# Mutating an antibody Fv against a carboxypeptidase regulatory-like domain

The target is a carboxypeptidase regulatory-like domain-containing protein from Planctomycetia.

Target sequence: MKTHRIIAAALGLFVLAGCSGNSPKTYSVSGKVALVGGDTQKLAGHHIEVALATDPTVRAAGVIGPDGTFSLETLHAGAVLKGVKEGQYQVRILPADEDDNGTKLKKPPIAAKHFKFESSGLSLQVPTTGDVNLELSPR

Starting heavy and light chains, each numbered sequentially: VH: EVKLQESGGGLVQPGGSMKLSCVASGFEFKERQMSWVRQSPEKGLEWVAEIQSKSDPYATHYAESVKGKFIISRDDSKSRLYLQMNSLRAEDTGIYYCVLIFLPYFIFLYWGQGTSVTVSS VL: DIQLTQSPAFMAASPGEKVTITCSVSSSSISSYLHWYQQKSETSPKPWIYGTSNLLSGVPVRFSGSGSGTSYSLTISSMEAEDAATYYCQQAGRGQATFGGGTKLEIK

Structure prediction before any mutation:
């Protein structure tokens, strides 16, 4: 797939679509990911995924845009909710199959430790105190 | 509740044309990428086309099998997705689904009921 | 061009049997997200398992998914009549999304 931009705001879609009562409270989580010592544009199309430390079945994810920007959404009860449920999260990166220009990647430009929650070295607390800034080590 | 409702299918002769429509509700249609997926007994499920939102200025992509024949489009003011199908052949026969993708996982999360297209002489 | 091969194409299982359906990907993808859909007669496909192993809400816990690299599976620990359906895998990790050919599972 070619690079997908993170487009603000799917929230109203899913909150309205099925929940007549008790959608879980979520908080907006957005920010930027940078490849330290490398070309951040190579991150475009990679996915950021977060898992609640106390219950890893609670997940949220987003797509990393050309400028490293991302916004997280939660998949809950068959619906997508904008934002992330409260708590402490481990963070990992899933690489794109291709870069922003459709060029196949032989190896991702990201250190392999970032692909697993336990080794990634990345975490975040929700609610956040503004935009989240995450730094990735290059390969 | 997300709802997707396709229409416009039916019987068409080889070489003919047909335009499918999908009305969407229960989400911010103008903000979401939309796709068509088809299903036939011979080929199973096959992604056909996608159209992105206005902010990725309506970029479109097509499966190689339909490139140059099909045109995906949308009308955000009516929350409608369209598929113009031209130069139809028997292999285009199938059920056509309007689908909403959840981009972080690239999963087709919501599907309409489908509209049947039969290309037969 | 990524091709997915599902095996078996058709299978019948008695209540209580363990069922395993496989999906082979023609080439390895380091970013592959592999998903499963359930489709019953006269209905559209439903997302069932995403990201290899994560169950959608409402999917019974007797279902599980596993795999890596080029080999993935969907397992039903104990077959029930309501599980009779066609199951499709889908990849999204390399190029455009592609689907497996499906596995039709019947109750015996």

Every structure here is a computed model, and every statement about binding is a prediction drawn from the modelled interface, not a measurement.

Step 1. Should the binder carry Y to H at light position 33, in CDR-L1, its predicted affinity will hold about steady. The mutation trades one ring for a smaller, more polar one. Neither version settles into a reliable pose on the target, so there are no contacts to compare. The starting design remains the incumbent, our term for the best design so far.

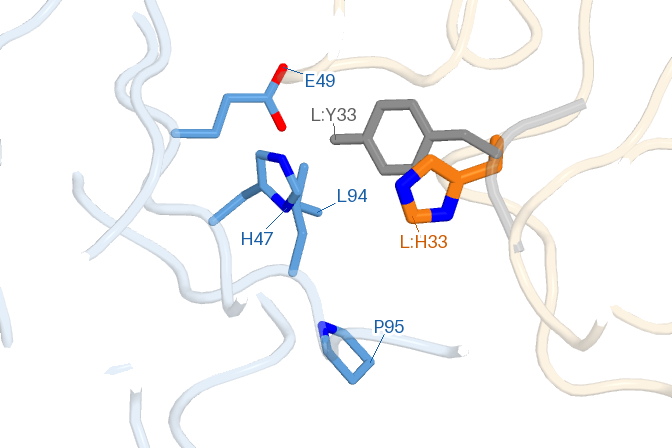
Y to H at light 33, with the old side chain gray, the new one orange, and target H47, E49, L94 and P95 blue. These views use one predicted model apiece and draw its polar contacts as dashes; only those that persist from model to model count as bonds in the text.

Step 2. Together, Y to K at heavy position 105, F to Y at heavy 106 and A to L at light 97 are likely detrimental to binding, relative to the incumbent. The first two alter aromatic residues in CDR-H3, and the third adds bulk to CDR-L3. The placement on the target is still uncertain, so contacts cannot explain the decline. All three are discarded.

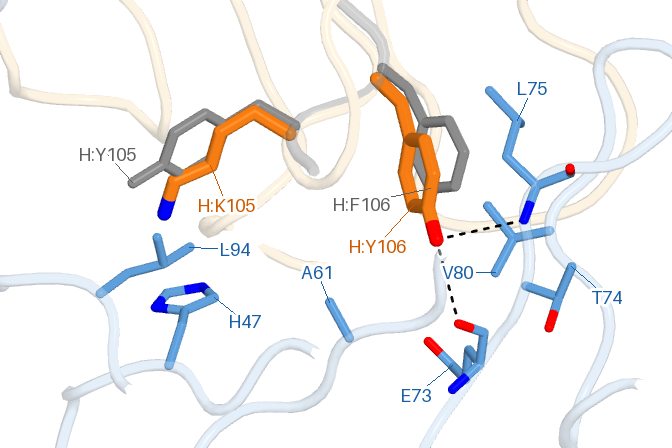
Y to K at heavy 105 and F to Y at heavy 106 near target H47, A61, E73 and L75, with the old binder laid onto the new pose.

Step 3. With N to L at light position 54 and Q to R at light 96, the binder is expected to bind more tightly. A credible pose now appears. Light L54, in CDR-L2, rests against target T57 and R59, whose methyl and methylene groups can accommodate a nonpolar neighbor. Light R96, in CDR-L3, only grazes target E98, although their charges are complementary. This step cannot divide the credit between the mutations, and both enter the incumbent.

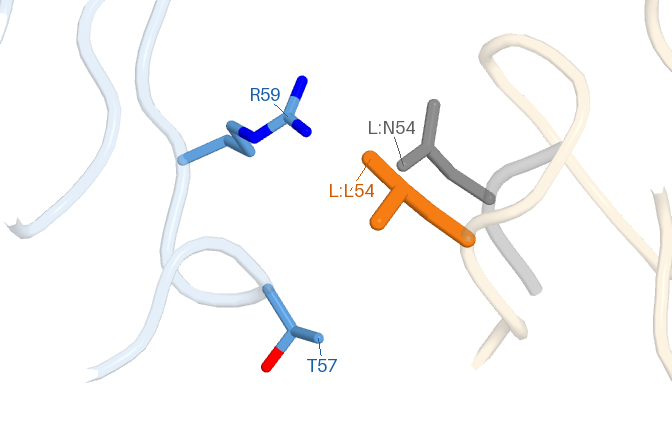
N to L at light 54, beside target T57 and R59.

Step 4. The double mutant with F to R at heavy position 102 and Y to G at heavy 105 is classed as strongly affinity-reducing in the prediction. In the incumbent, heavy F102 lies against target E73, L75 and V80. Heavy Y105 hydrogen-bonds to target E49 and packs against E49, A61 and L75. The mutant has no dependable pose at all. Putting a charge on a largely nonpolar patch and deleting a ring could each be costly, but their effects are not separated. The incumbent stays.

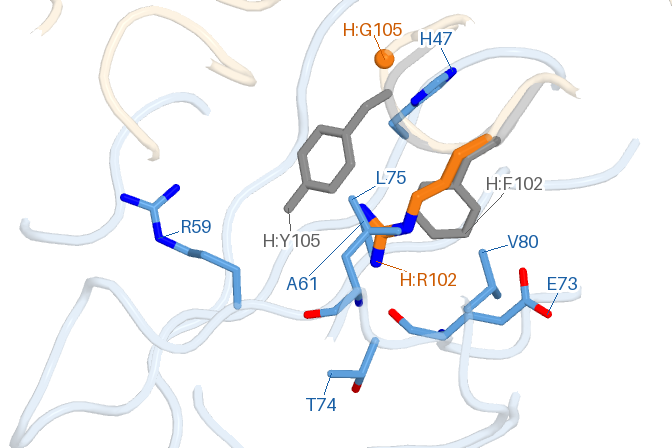
F to R at heavy 102 and Y to G at heavy 105, laid onto the earlier design's pose near target A61, E73, L75 and V80.

Step 5. Changing P to G at heavy position 104 and F to N at heavy 106 strengthens predicted binding. Heavy P104 made a backbone hydrogen bond to target H47 and packed against A61 and G62, whereas glycine only brushes these residues. At heavy 106, packing against target H47 gives way to a hydrogen bond with it. The pose shifts: the backbone of heavy L103 also bonds to H47, light R94 meets target A96, and heavy Y105 leaves target L75. Plausibly, a more flexible loop and a small amide suit the polar histidine, though neither mutation is tested alone. Both are kept.

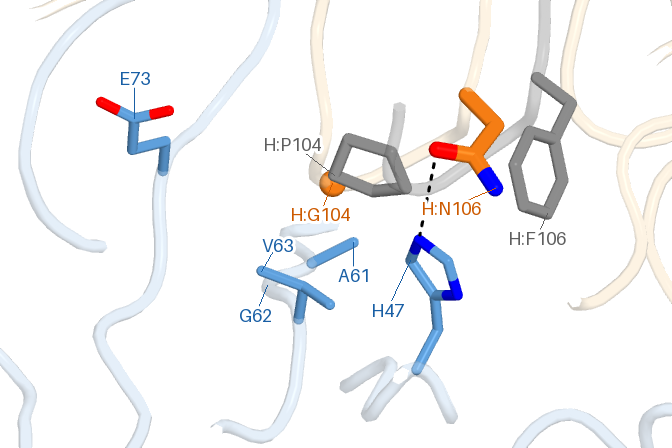
P to G at heavy 104 and F to N at heavy 106, with target H47, A61, G62, V63 and E73.

Step 6. Should the binder carry L to F at heavy position 100, its predicted affinity will rise. The leucine, at the base of CDR-H3, has no consistent contact with the target, while the larger ring reaches target V80. The pose adjusts, bringing light I30 against target A96 and light R96 into a salt bridge with target E98. The gain may therefore reflect both new hydrophobic packing and better seating of the light chain. Heavy F100 joins the incumbent.

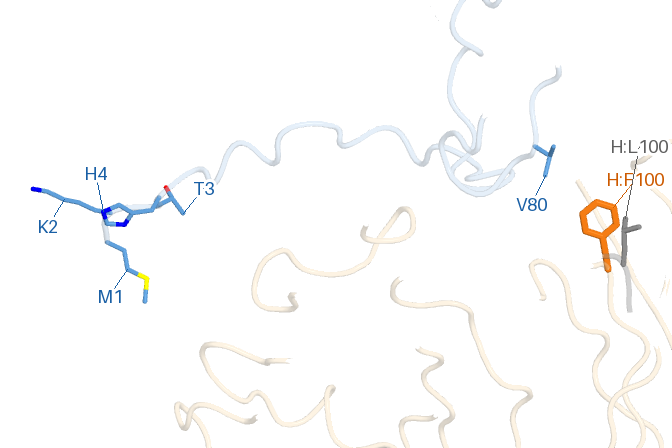
L to F at heavy 100, with target V80 and residues M1 to H4.

Step 7. Relative to the incumbent, L to I at light position 54 is likely detrimental to binding. Leucine packs against target T57 and R59, but isoleucine retains only R59. Elsewhere, light I30 loses target A96 and light R94 loses its packing on target E98. The two side chains are isomers, so shape is the probable cause: isoleucine branches closer to the backbone and seems to fit this surface less well. Leucine is retained.

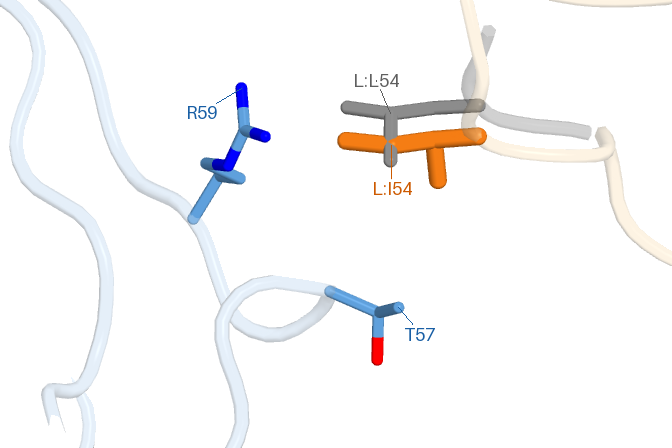
L to I at light 54, beside target T57 and R59.

Step 8. With G to I at heavy position 104 and L to I at heavy 109, the binder is expected to bind much less tightly. Locally, little looks amiss. Heavy I104 makes a backbone hydrogen bond to target H47 and packs against A61 and G62, and heavy 109 contacts target L75 as before. However, the pose moves, breaking the salt bridge from heavy E31 to target K82 and separating heavy F100 from target V80 and light I30 from target A96. Closer contact in one place may come at the expense of the wider fit, though we cannot say which mutation is responsible. Neither is kept.

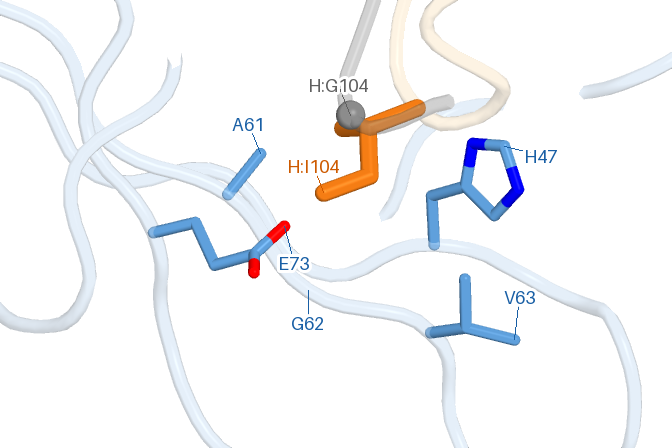
G to I at heavy 104, with target H47, A61, G62, V63 and E73.

Step 9. The mutant with I to Y at light position 30 is classed as affinity-enhancing in the prediction. In CDR-L1, isoleucine contacts target A96, D97 and P108. Tyrosine instead lies against target P95, P108 and F115. Prolines and phenylalanine are good partners for an aromatic ring, which probably explains a net gain even though light R96 loses its salt bridge to target E98. Light Y30 is carried forward.

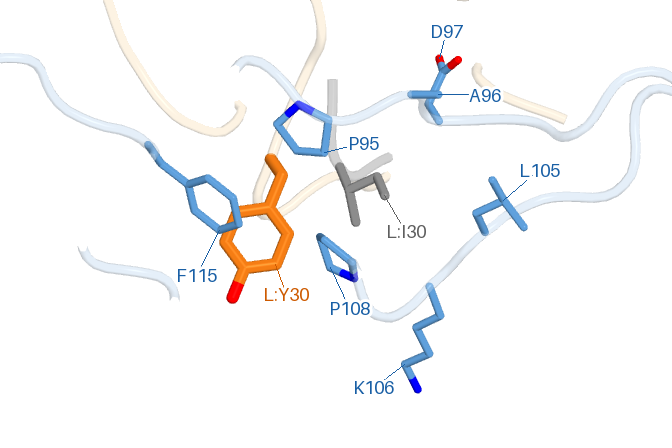
I to Y at light 30, with target residues including P95, A96, D97, P108 and F115.

Step 10. Changing S to M at light position 32 leaves predicted binding about as it is. The serine skims target P95 and D97, and the methionine skims target L94. A longer nonpolar side chain apparently offers little if it does not bury itself against the target. The incumbent is unchanged.

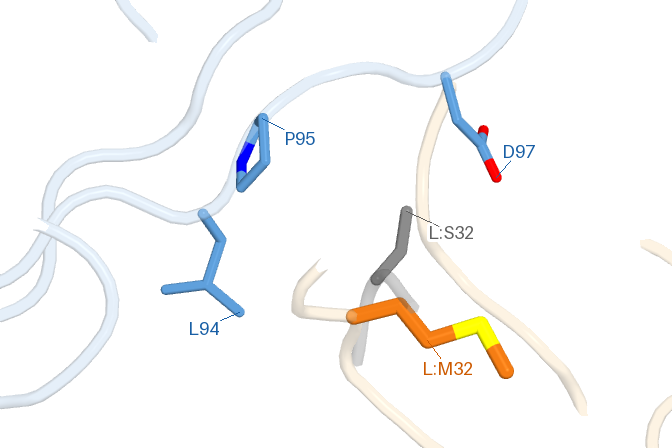
S to M at light 32, with target L94, P95 and D97.

Step 11. Should the binder carry I to L at heavy position 107, its predicted affinity will stay roughly level. This CDR-H3 position goes from no lasting contact to a faint one with target L75. Light R94 gains packing on target D100, and light R96 regains its salt bridge to target E98, yet these additions bring no clear benefit. The mutation is not adopted at this step.

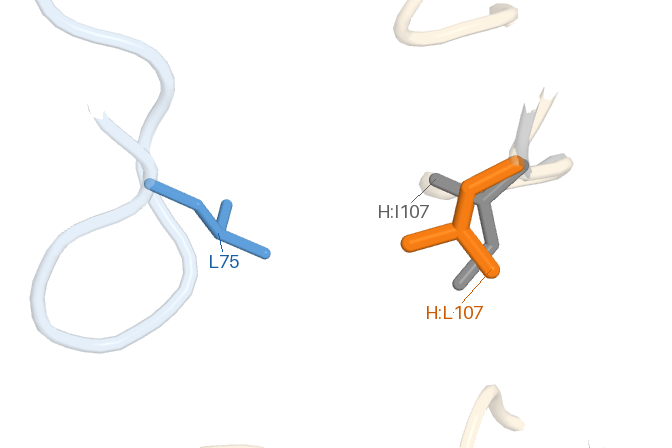
I to L at heavy 107, near target L75.

Step 12. The pairing of D to N at heavy position 56 with S to M at light 32 is likely neutral for binding. Heavy 56, in CDR-H2, has no stable contact with or without its charge. Light M32 here makes none either, in place of serine's slight touch on target P95 and D97. Both positions appear peripheral, and the incumbent stands.

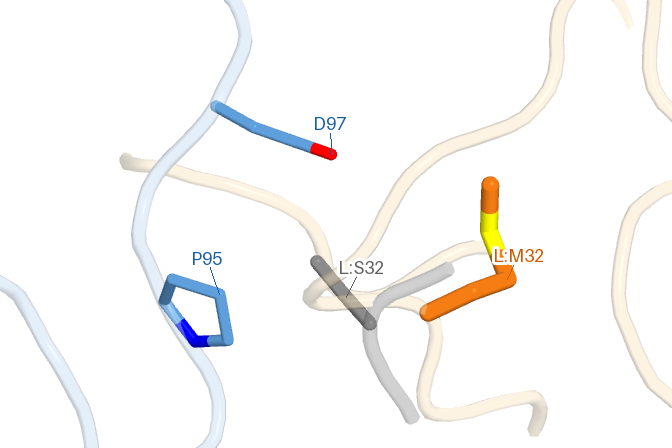
S to M at light 32, near target P95 and D97.

Step 13. With L to R at heavy position 103, I to L at heavy 107 and S to M at light 32, the binder is expected to bind more tightly. Heavy 103 exchanges a backbone hydrogen bond to target H47 for packing against V63, presumably through arginine's long aliphatic stem. Heavy L107 barely reaches target L75, and light M32 grazes target L94 and D97. Elsewhere, heavy R32 gains target V80 and light R94 gains target D100. The mutations at heavy 107 and light 32 were each neutral alone, but arginine is not tested without them, so the gain belongs to the combination. All three are kept.

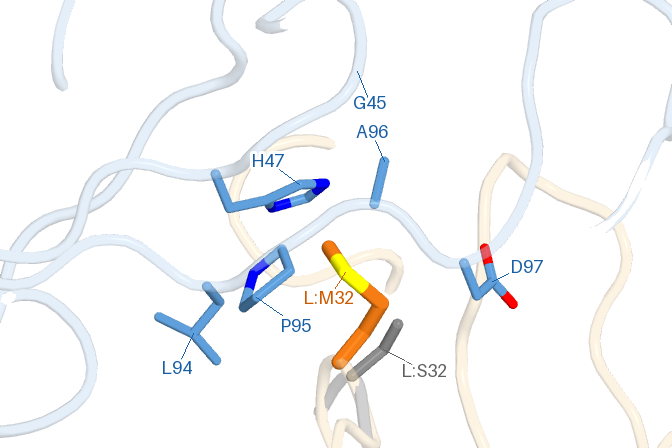
S to M at light 32, with target G45, H47, L94, P95, A96 and D97.

Step 14. The mutant with L to N at light position 54 is classed as affinity-reducing in the prediction. Restoring the original asparagine replaces packing against target T57 and R59 with a marginal touch on R59, and heavy R32 loses target V80. This reversion isolates one mutation from step 3 and supports a contribution from the leucine. Together with step 7, it suggests that both nonpolar character and shape matter here. Leucine stays.

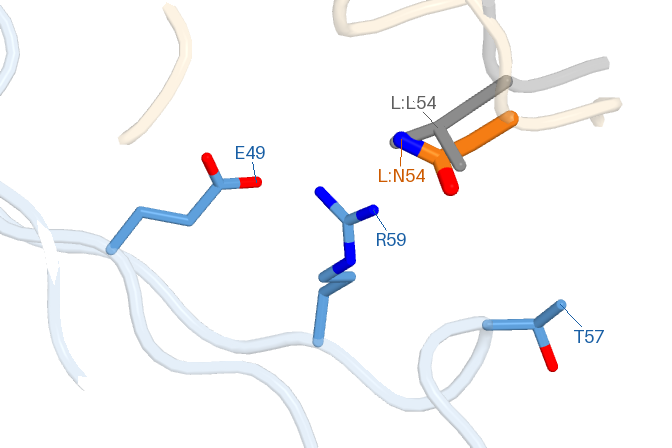
L to N at light 54, with target E49, T57 and R59.

Step 15. Changing F to R at heavy position 102 and Y to F at heavy 105 greatly weakens predicted binding. Heavy R102 holds on to target L75 but gives up E73 and V80, and no salt bridge to E73 appears. Heavy F105 still packs against target E49 and A61, but lacks the hydroxyl for a hydrogen bond to E49. The pose shifts, heavy R32 leaves target V80, and a backbone hydrogen bond that heavy G104 makes to target H47 in the incumbent is lost. As in step 4, the two positions change together, so neither can be blamed alone. The mutant is discarded.

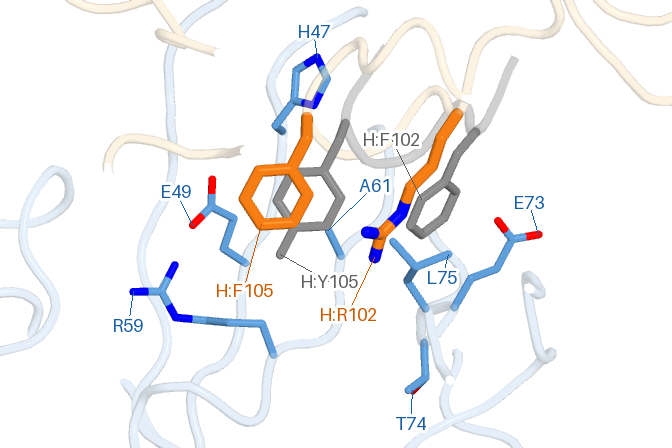
F to R at heavy 102 and Y to F at heavy 105, with target residues including E49, A61, E73 and L75.

The best design overall is the one from step 13. It has a confidently modelled interface and is predicted to bind far better than the start. It carries heavy F100, R103, G104, N106 and L107, and light Y30, M32, L54 and R96.

Final sequences: VH: EVKLQESGGGLVQPGGSMKLSCVASGFEFKERQMSWVRQSPEKGLEWVAEIQSKSDPYATHYAESVKGKFIISRDDSKSRLYLQMNSLRAEDTGIYYCVFIFRGYNLFLYWGQGTSVTVSS VL: DIQLTQSPAFMAASPGEKVTITCSVSSSSYSMYLHWYQQKSETSPKPWIYGTSLLLSGVPVRFSGSGSGTSYSLTISSMEAEDAATYYCQQAGRGRATFGGGTKLEIK

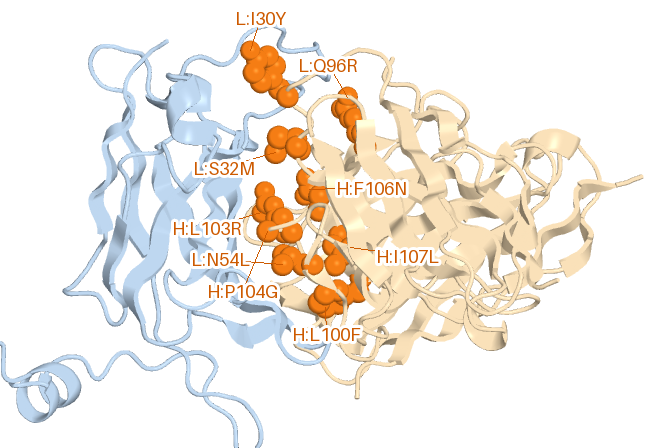
The final complex, with the target pale blue, the binder pale orange, and side chains that differ from the start as orange spheres.

What does this target want? The predictions favor a CDR-H3 that covers target L75 and V80 with nonpolar side chains, namely heavy F100, F102 and L109. The same loop should offer polar partners nearby: the hydroxyl of heavy Y105 for target E49, and heavy N106 and the backbone of G104 for target H47. Heavy R103 rests on target V63, though its individual value is unresolved.

On the light chain, the predictions favor an aromatic ring at position 30 against target P95, P108 and F115, and leucine at 54 against target T57 and R59. Light Y33 packs against target H47 and L94, and light Y50 against L75. Complementary charges complete the modelled interface, although none is tested alone: heavy E31 with target K82, heavy R32 with E73, light R94 with D100 and light R96 with E98.

The predictions disfavor isoleucine or asparagine at light 54, arginine at heavy 102 combined with loss of the tyrosine at 105, and isoleucines at heavy 104 and 109 together. The changes tried at light 32, heavy 56 and heavy 107, which contact the target faintly or not at all, offer little by themselves.